The target surface covered by this nanobody is mostly helical and rich in charge: glutamates and an aspartate lie alongside an arginine, a lysine and a glutamine, with a hydrophobic isoleucine at the end of the chain. It belongs to a DUF4325 domain-containing protein from Bacillota.

Target sequence: MITINLQQYRIPNSKILYGKDFGIQARRKLKLDEIDKAEEQVTIIIPDDIWSLNSSYFIGMFEKSVLLLGEEKFRKKYLFQCSNNYILENIDQGIEDILNI

Starting nanobody: QVQLQESGGGLVQAGGSLRLSCAASGTDVGLTSMGWYRQAPGKQREWVAGIRASGRIKYADFVKGRFTISRDNAKNTVFLQMNSLKPEDTAVYYCNRTRFRRGIPLGPWGKGTQVTVSS

This is the structural model for those sequences.
């Protein structure tokens, strides 16, 4: 079990995780290319005071993961811990956009 | 290995209803986008309805509120409730994951279930 808290990857003075480029930067710092090849499940913690995670930010961070693993394996591997259903809906939208469904 | 088993088809008069079932194995219907497709003789297989892992639902334009897709994740089963059936709905109906290559729905495919609507 790997735990990643997005608190360290927030945009300064913002309660929004947005922007494909910021997602790509977070992906690089987290070394998700390596984690995607590992068998461990990953819990992504989204801080409770974040209002929004835009689908473009999700795409920047996870596009390669979704394409490599496919929908079912990605959802089994990456568990998003978030109390805000709007953020979870945007994550779902990001997955659907990547897969063009 | 993904296997799809469709059932619930039959002969029905125009205006009637049928409920199709799709038992899936080798895939988790709650974690993937699933769809219903149909194929009439001499025609290409066409998408009818889809339910995404998120639960979001889409229908082909020709459905016009007559069909309802649903799922039971515990039974790993997808359903298509078909109401107000028309003779042009006559086809073999298939379920599968929602995947396309160059606009063509990808297999594997089950045997399907025949729906025949008489006037």
């Amino acid at each position: 079990m790997i735990t990643i808290n997005l608190q360290q990857y927030r945009i300064p003075n913002s309660k929004i995780l947005y922007g494909k480029d910021f997602g790509i930067q977070a992906r690089r710092k987290l070394k998700l290319d390596e984690i995607d090849k590992a068998e461990e499940q990953v819990t992504i913690i989204i801080p409770d005071d974040i209002w929004s995670l835009n689908s473009s930010y999700f795409i920047g961070m996870f596009e390669k993961s979704v394409l490599l693993l496919g929908e079912e394996k990605f959802r089994k591997k990456y568990l998003f811990q978030c109390s805000n259903n709007y953020i979870l809906e945007n994550i779902d939208q990001g997955i659907e956009d990547i897969l063009n469904i | 290995q993904v296997q799809l088993q469709e059932s619930g088809g039959g002969l029905v008069q125009a205006g009637g209803s049928l409920r199709l079932s799709c038992a899936a194995s080798g895939t988790d219907v709650g974690l993937t986008s699933m769809g219903w497709y149909r194929q009439a003789p001499g025609k290409q297989r066409e998408w009818v309805a889809g339910i995404r892992a998120s639960g979001r639902i889409k229908y082909a334009d020709f459905v016009k509120g007559r069909f309802t897709i649903s799922r039971d994740n515990a039974k790993n089963t997808v359903f298509l409730q078909m109401n107000s059936l028309k003779p042009e709905d006559t086809a073999v109906y298939y379920c599968n994951r929602t995947r396309f290559r160059r606009g063509i729905p990808l297999g594997p495919w089950g045997k399907g279930t025949q729906v025949t609507v008489s006037s």

Residues are numbered sequentially along each chain, without an antibody numbering scheme. Every structure and every effect on binding described here is a computed prediction, not a measurement.

At the start, the binder's CDR1 lies against the target's Glu71, Glu72, Arg75 and Lys76, while CDR2 reaches Arg75, Asp92, Glu96 and Ile101. Each variant is built on the best design so far and compared with it.

Swapping the binder's serine 54 to histidine, in CDR2, is predicted to diminish binding sharply. The serine rests against the target's Asp92 and hydrogen-bonds to Glu96, whereas the histidine variant cannot be placed reliably on the target. The ring may be too bulky for this spot, and serine stays.

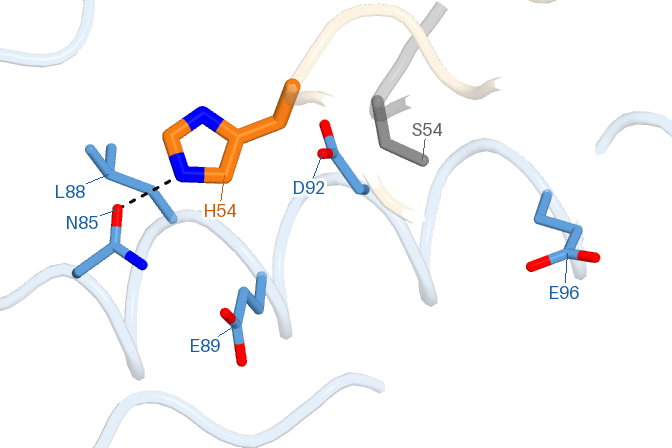
Serine 54 to histidine near the target's Asp92 and Glu96, with the old side chain gray, the new one orange and target residues blue. Throughout, dashed lines are the polar contacts of just the one model drawn; only those that persist from model to model count as bonds in the text.

With threonine 98 to methionine, in CDR3, the modelled interaction gets much stronger. Threonine only grazes the target's Ile101, but the longer, nonpolar methionine settles against it, and the binder's Phe100 joins in. Covering this hydrophobic side chain probably explains the gain. Met98 is carried forward.

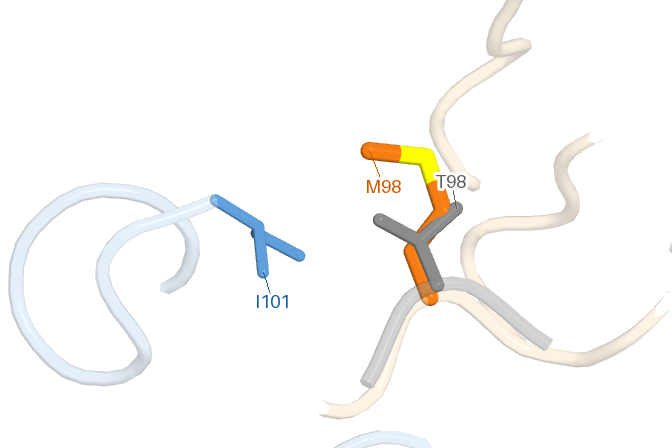
Threonine 98 to methionine, beside the target's Ile101.

The next variant pairs alanine 53 to glutamine with arginine 56 to tyrosine, both in CDR2, and predicted affinity is far lower. Ala53 had been nestled against the target's Arg75, and Arg56 had formed a salt bridge with Glu96. No dependable binding arrangement emerges. Crowding at 53 or the missing charge at 56 could be responsible, and neither swap is kept.

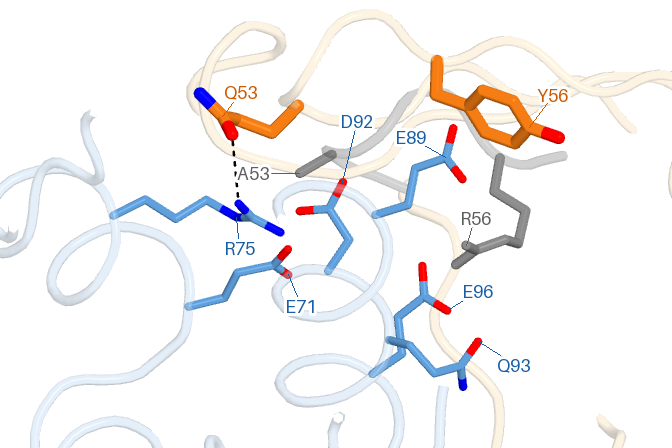
Alanine 53 to glutamine and arginine 56 to tyrosine, with the target's Arg75, Asp92 and Glu96.

Changing methionine 98 to serine makes the modelled interaction much weaker, leaving the binder's position uncertain. A short, polar serine is unlikely to cover the target's Ile101 as methionine does. Together with the original threonine, this suggests that the position needs reach and nonpolar surface, so Met98 remains.

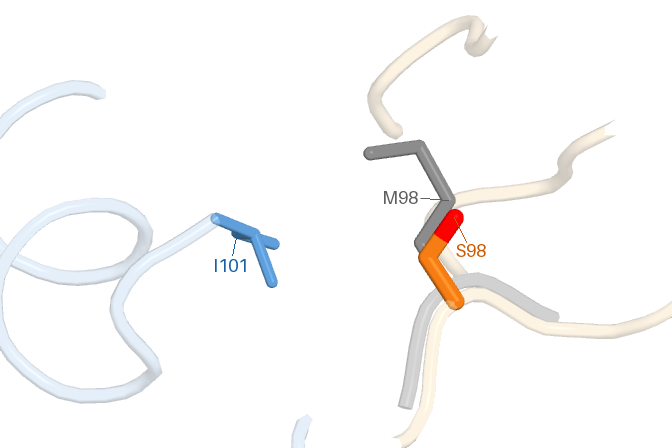
Methionine 98 to serine, next to the target's Ile101.

In CDR1, leucine 31 to aspartate together with serine 33 to leucine is predicted to diminish binding greatly. In the best design so far, Leu31 leans on the target's Lys76, and Ser33 hydrogen-bonds to Glu71 through both backbone and side chain. The variant finds no convincing fit and is dropped. It gives up nonpolar surface at one position and a hydroxyl at the other, and either loss might matter.

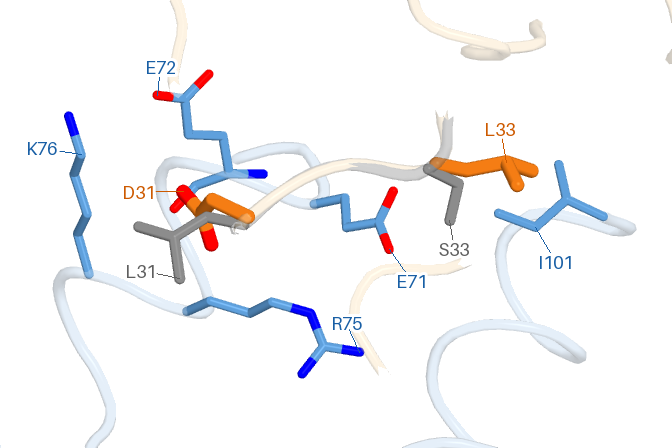
Leucine 31 to aspartate and serine 33 to leucine, laid onto the earlier design's pose near the target's Glu71 and Lys76.

When alanine 53 to tryptophan is tried alone, predicted affinity falls steeply. The alanine's methyl group touches the target's Arg75, and with a large indole in its place the model cannot settle on a complex. As with the glutamine variant, a shortage of room is a plausible cause. Alanine is retained.

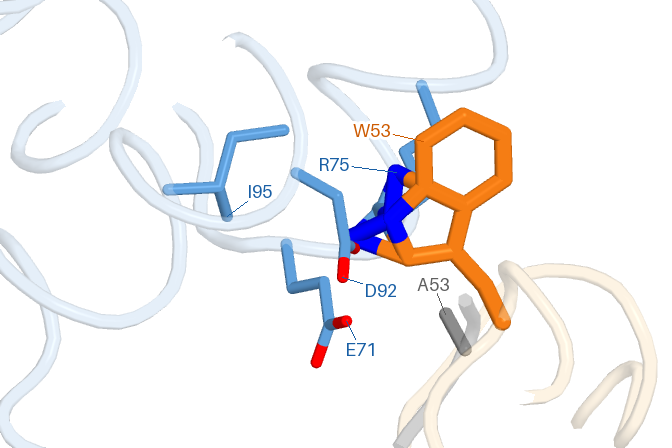
Alanine 53 to tryptophan, among the target's Glu71, Arg75, Asp92 and Ile95.

For threonine 32 to tyrosine, in CDR1, the modelled interaction is far weaker. Threonine merely brushes the target's Glu71 and Glu72, so lost contacts hardly explain why the variant has no trustworthy placement. The rigid aromatic ring may fit poorly here or disturb the loop, and the swap is discarded.

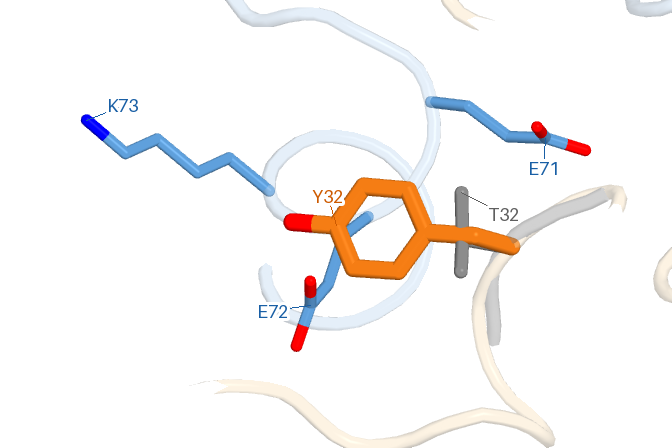
Threonine 32 to tyrosine, laid onto the earlier design's pose by the target's Glu71, Glu72 and Lys73.

Replacing leucine 31 with phenylalanine is predicted to boost binding. Where leucine meets only the target's Lys76, the ring spreads across Glu72, Arg75 and Lys76. These charged side chains have nonpolar stems, which probably suit a broad, flat partner. The binder's Asp28 also gains contact and a salt bridge with Lys76, though it comes close to the like-charged Glu72. This becomes the best design so far.

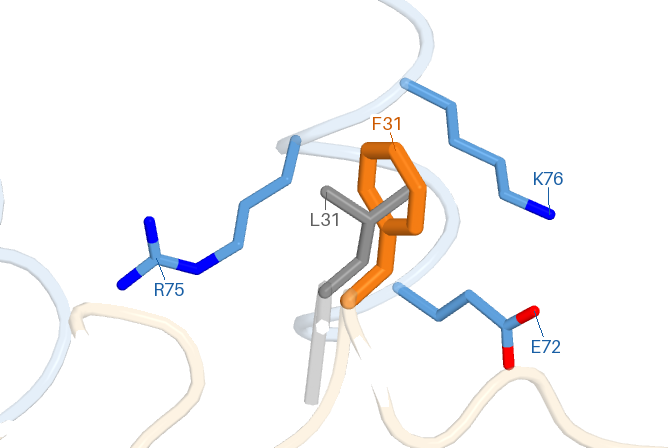
Leucine 31 to phenylalanine, with the target's Glu72, Arg75 and Lys76.

Predicted affinity is lower after aspartate 28 to leucine, also in CDR1. Leucine preserves the backbone hydrogen bond to the target's Glu72 and still touches Lys76. It removes the like-charge encounter with Glu72, but also the salt bridge with Lys76. The attraction seems to be worth more than the repulsion costs, and Asp28 stays.

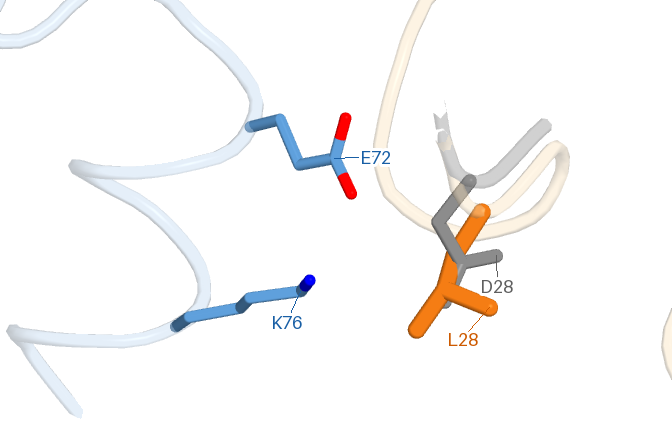
Aspartate 28 to leucine, near the target's Glu72 and Lys76.

Combining threonine 32 to glutamine with serine 54 to glycine makes the modelled interaction stronger. Glutamine's flexible side chain hydrogen-bonds to the target's Glu71, which threonine had only skimmed. Glycine gives up serine's hydrogen bond to Glu96 and makes just faint contact with Arg75 and Asp92. Meanwhile, the binder's Arg52 gains close contact with Ile101, and Arg56 with Glu96. The new hydrogen bond, a closer seating of CDR2, or both could account for the gain. The two swaps are carried forward together.

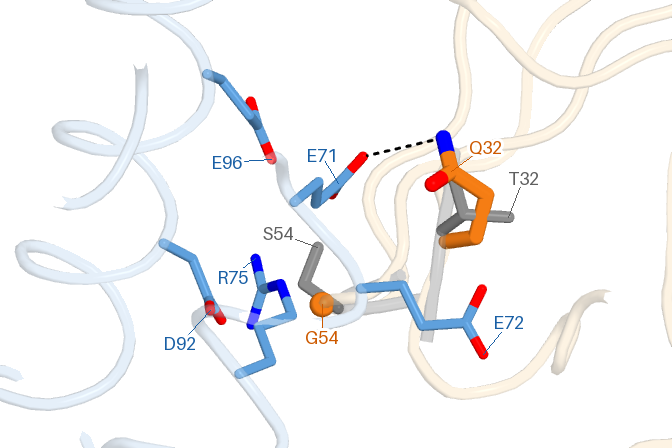
Threonine 32 to glutamine and serine 54 to glycine, with the target's Glu71, Arg75, Asp92 and Glu96.

A CDR1 variant with threonine 27 to lysine and glutamine 32 to tyrosine has much lower predicted affinity. The swaps replace side chains that hydrogen-bond to the target's Glu72 and Glu71, respectively, and the resulting complex is poorly defined. Tyrosine at 32 was already harmful on its own, so the lysine's effect remains unknown. Both are set aside.

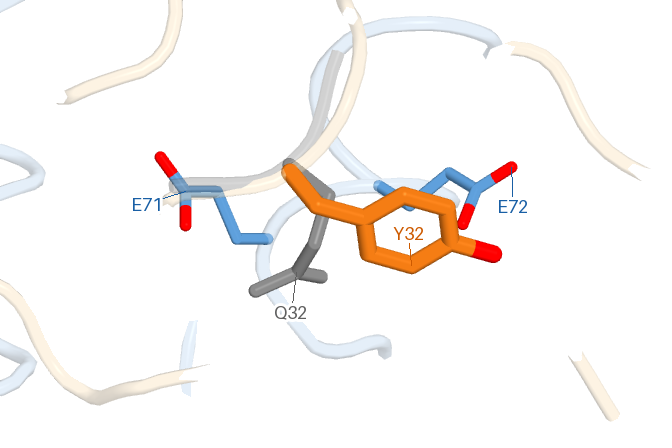
Glutamine 32 to tyrosine, laid onto the earlier design's pose beside the target's Glu71 and Glu72.

Threonine 27 to asparagine plus glutamine 32 to asparagine is predicted to diminish binding severely. Asparagine can donate hydrogen bonds, yet the model finds no reliable way to seat this variant. It is shorter than glutamine and shaped differently from threonine, so it may miss the target's Glu71, Glu72 or both. Thr27 and Gln32 stay.

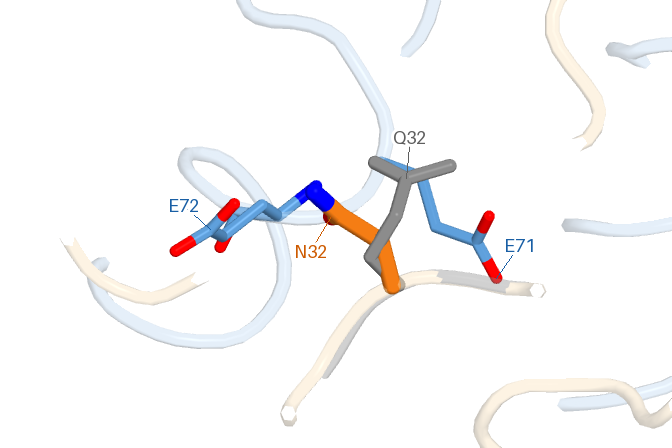
Glutamine 32 to asparagine, laid onto the earlier design's pose near the target's Glu71 and Glu72.

The modelled interaction gets much weaker with arginine 56 to glycine. Arginine lies along the target's Glu96, forms a salt bridge with it and hydrogen-bonds to Gln93, while glycine makes no lasting contact. The binder's Arg52 takes up a salt bridge with Glu96 and loses its close contact with Ile101, but this apparently cannot compensate. A long, positive side chain seems well matched to this acidic helix face, and Arg56 is kept.

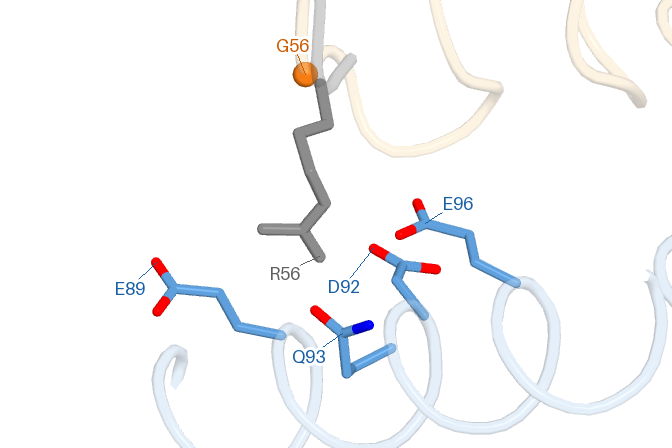
Arginine 56 to glycine, facing the target's Glu89, Asp92, Gln93 and Glu96.

Swapping the binder's phenylalanine 100 to valine, in CDR3, leaves predicted affinity about the same. The ring had rested on the target's Ile101, whereas valine only brushes the target's Leu99 and Asn100. The binder's Arg52 also loses close contact with Ile101. These contacts appear dispensable, perhaps because Met98 still covers the isoleucine. With no clear gain, phenylalanine stays.

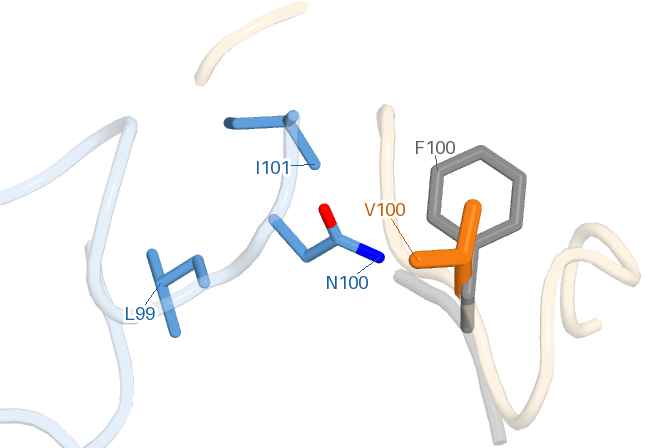
Phenylalanine 100 to valine, with the target's Leu99, Asn100 and Ile101.

Together, phenylalanine 31 to valine and serine 33 to aspartate are predicted to diminish binding heavily, and the variant cannot be positioned with confidence. Valine offers much less surface to the target's Glu72, Arg75 and Lys76, while aspartate puts a negative charge where serine had hydrogen-bonded to Glu71. Either could be damaging, and neither is adopted.

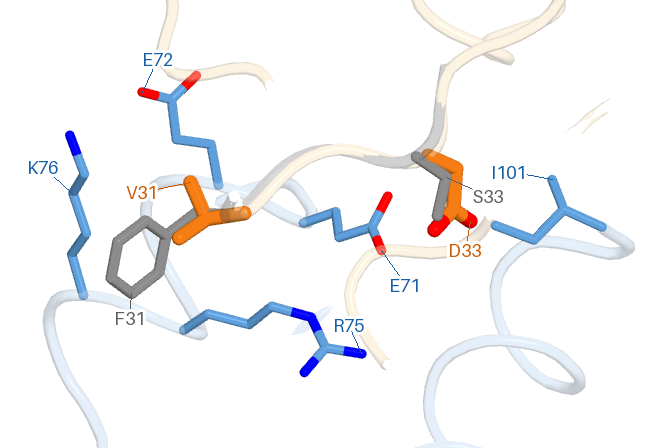
Phenylalanine 31 to valine and serine 33 to aspartate, laid onto the earlier design's pose by the target's Glu71, Glu72, Arg75 and Lys76.

With serine 33 to arginine alone, predicted affinity is far lower. A positive charge might seem a natural partner for the target's Glu71, but no well-defined complex results. Serine binds that glutamate at close range, and arginine is probably too long to do likewise. A need for a small, neutral hydrogen-bond donor would also fit the leucine and aspartate variants, although each carried another swap. Serine remains.

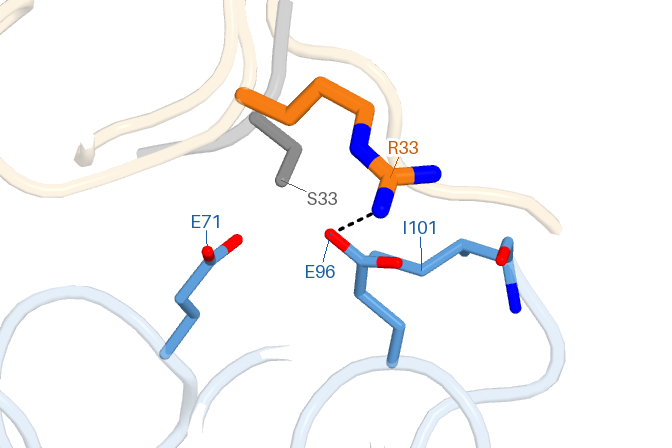
Serine 33 to arginine, with the target's Glu71, Glu96 and Ile101.

The best design overall carries leucine 31 to phenylalanine, threonine 32 to glutamine, serine 54 to glycine and threonine 98 to methionine. Its predicted affinity is far higher than that of the starting nanobody, and its interface is modelled with confidence.

Final nanobody: QVQLQESGGGLVQAGGSLRLSCAASGTDVGFQSMGWYRQAPGKQREWVAGIRAGGRIKYADFVKGRFTISRDNAKNTVFLQMNSLKPEDTAVYYCNRMRFRRGIPLGPWGKGTQVTVSS

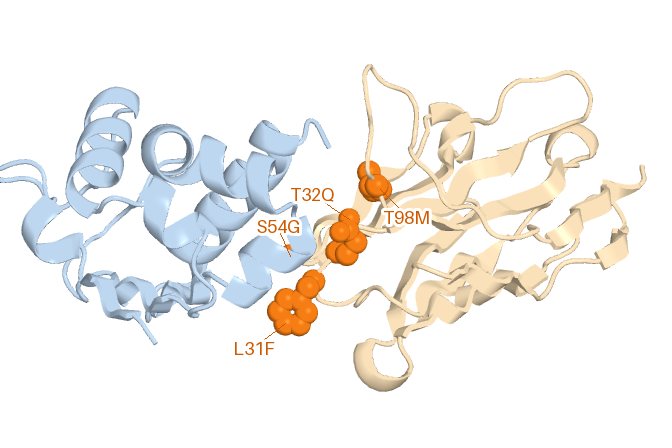
The whole final complex, with the target pale blue, the binder pale orange and the side chains that differ from the start as orange spheres.

Against this target, the predictions favor a long nonpolar side chain at binder position 98 to cover the target's Ile101, and an aromatic ring at 31 across Glu72, Arg75 and Lys76. They favor arginine at 56 for Glu96 and Gln93, and aspartate at 28 for Lys76. The target's Glu71 and Glu72 are served by neutral hydrogen-bond donors, the binder's Ser33, Gln32 and Thr27, though only Ser33 was replaced on its own. The binder's Arg52, never varied, spans Glu96 and Ile101, while binder position 100 tolerates valine as well as phenylalanine. Small residues are favored at 53 and 54. The changes the predictions argue against are bulk at 33, 53 or 54, tyrosine at 32, a short polar residue at 98, and removal of the charge at 28 or 56.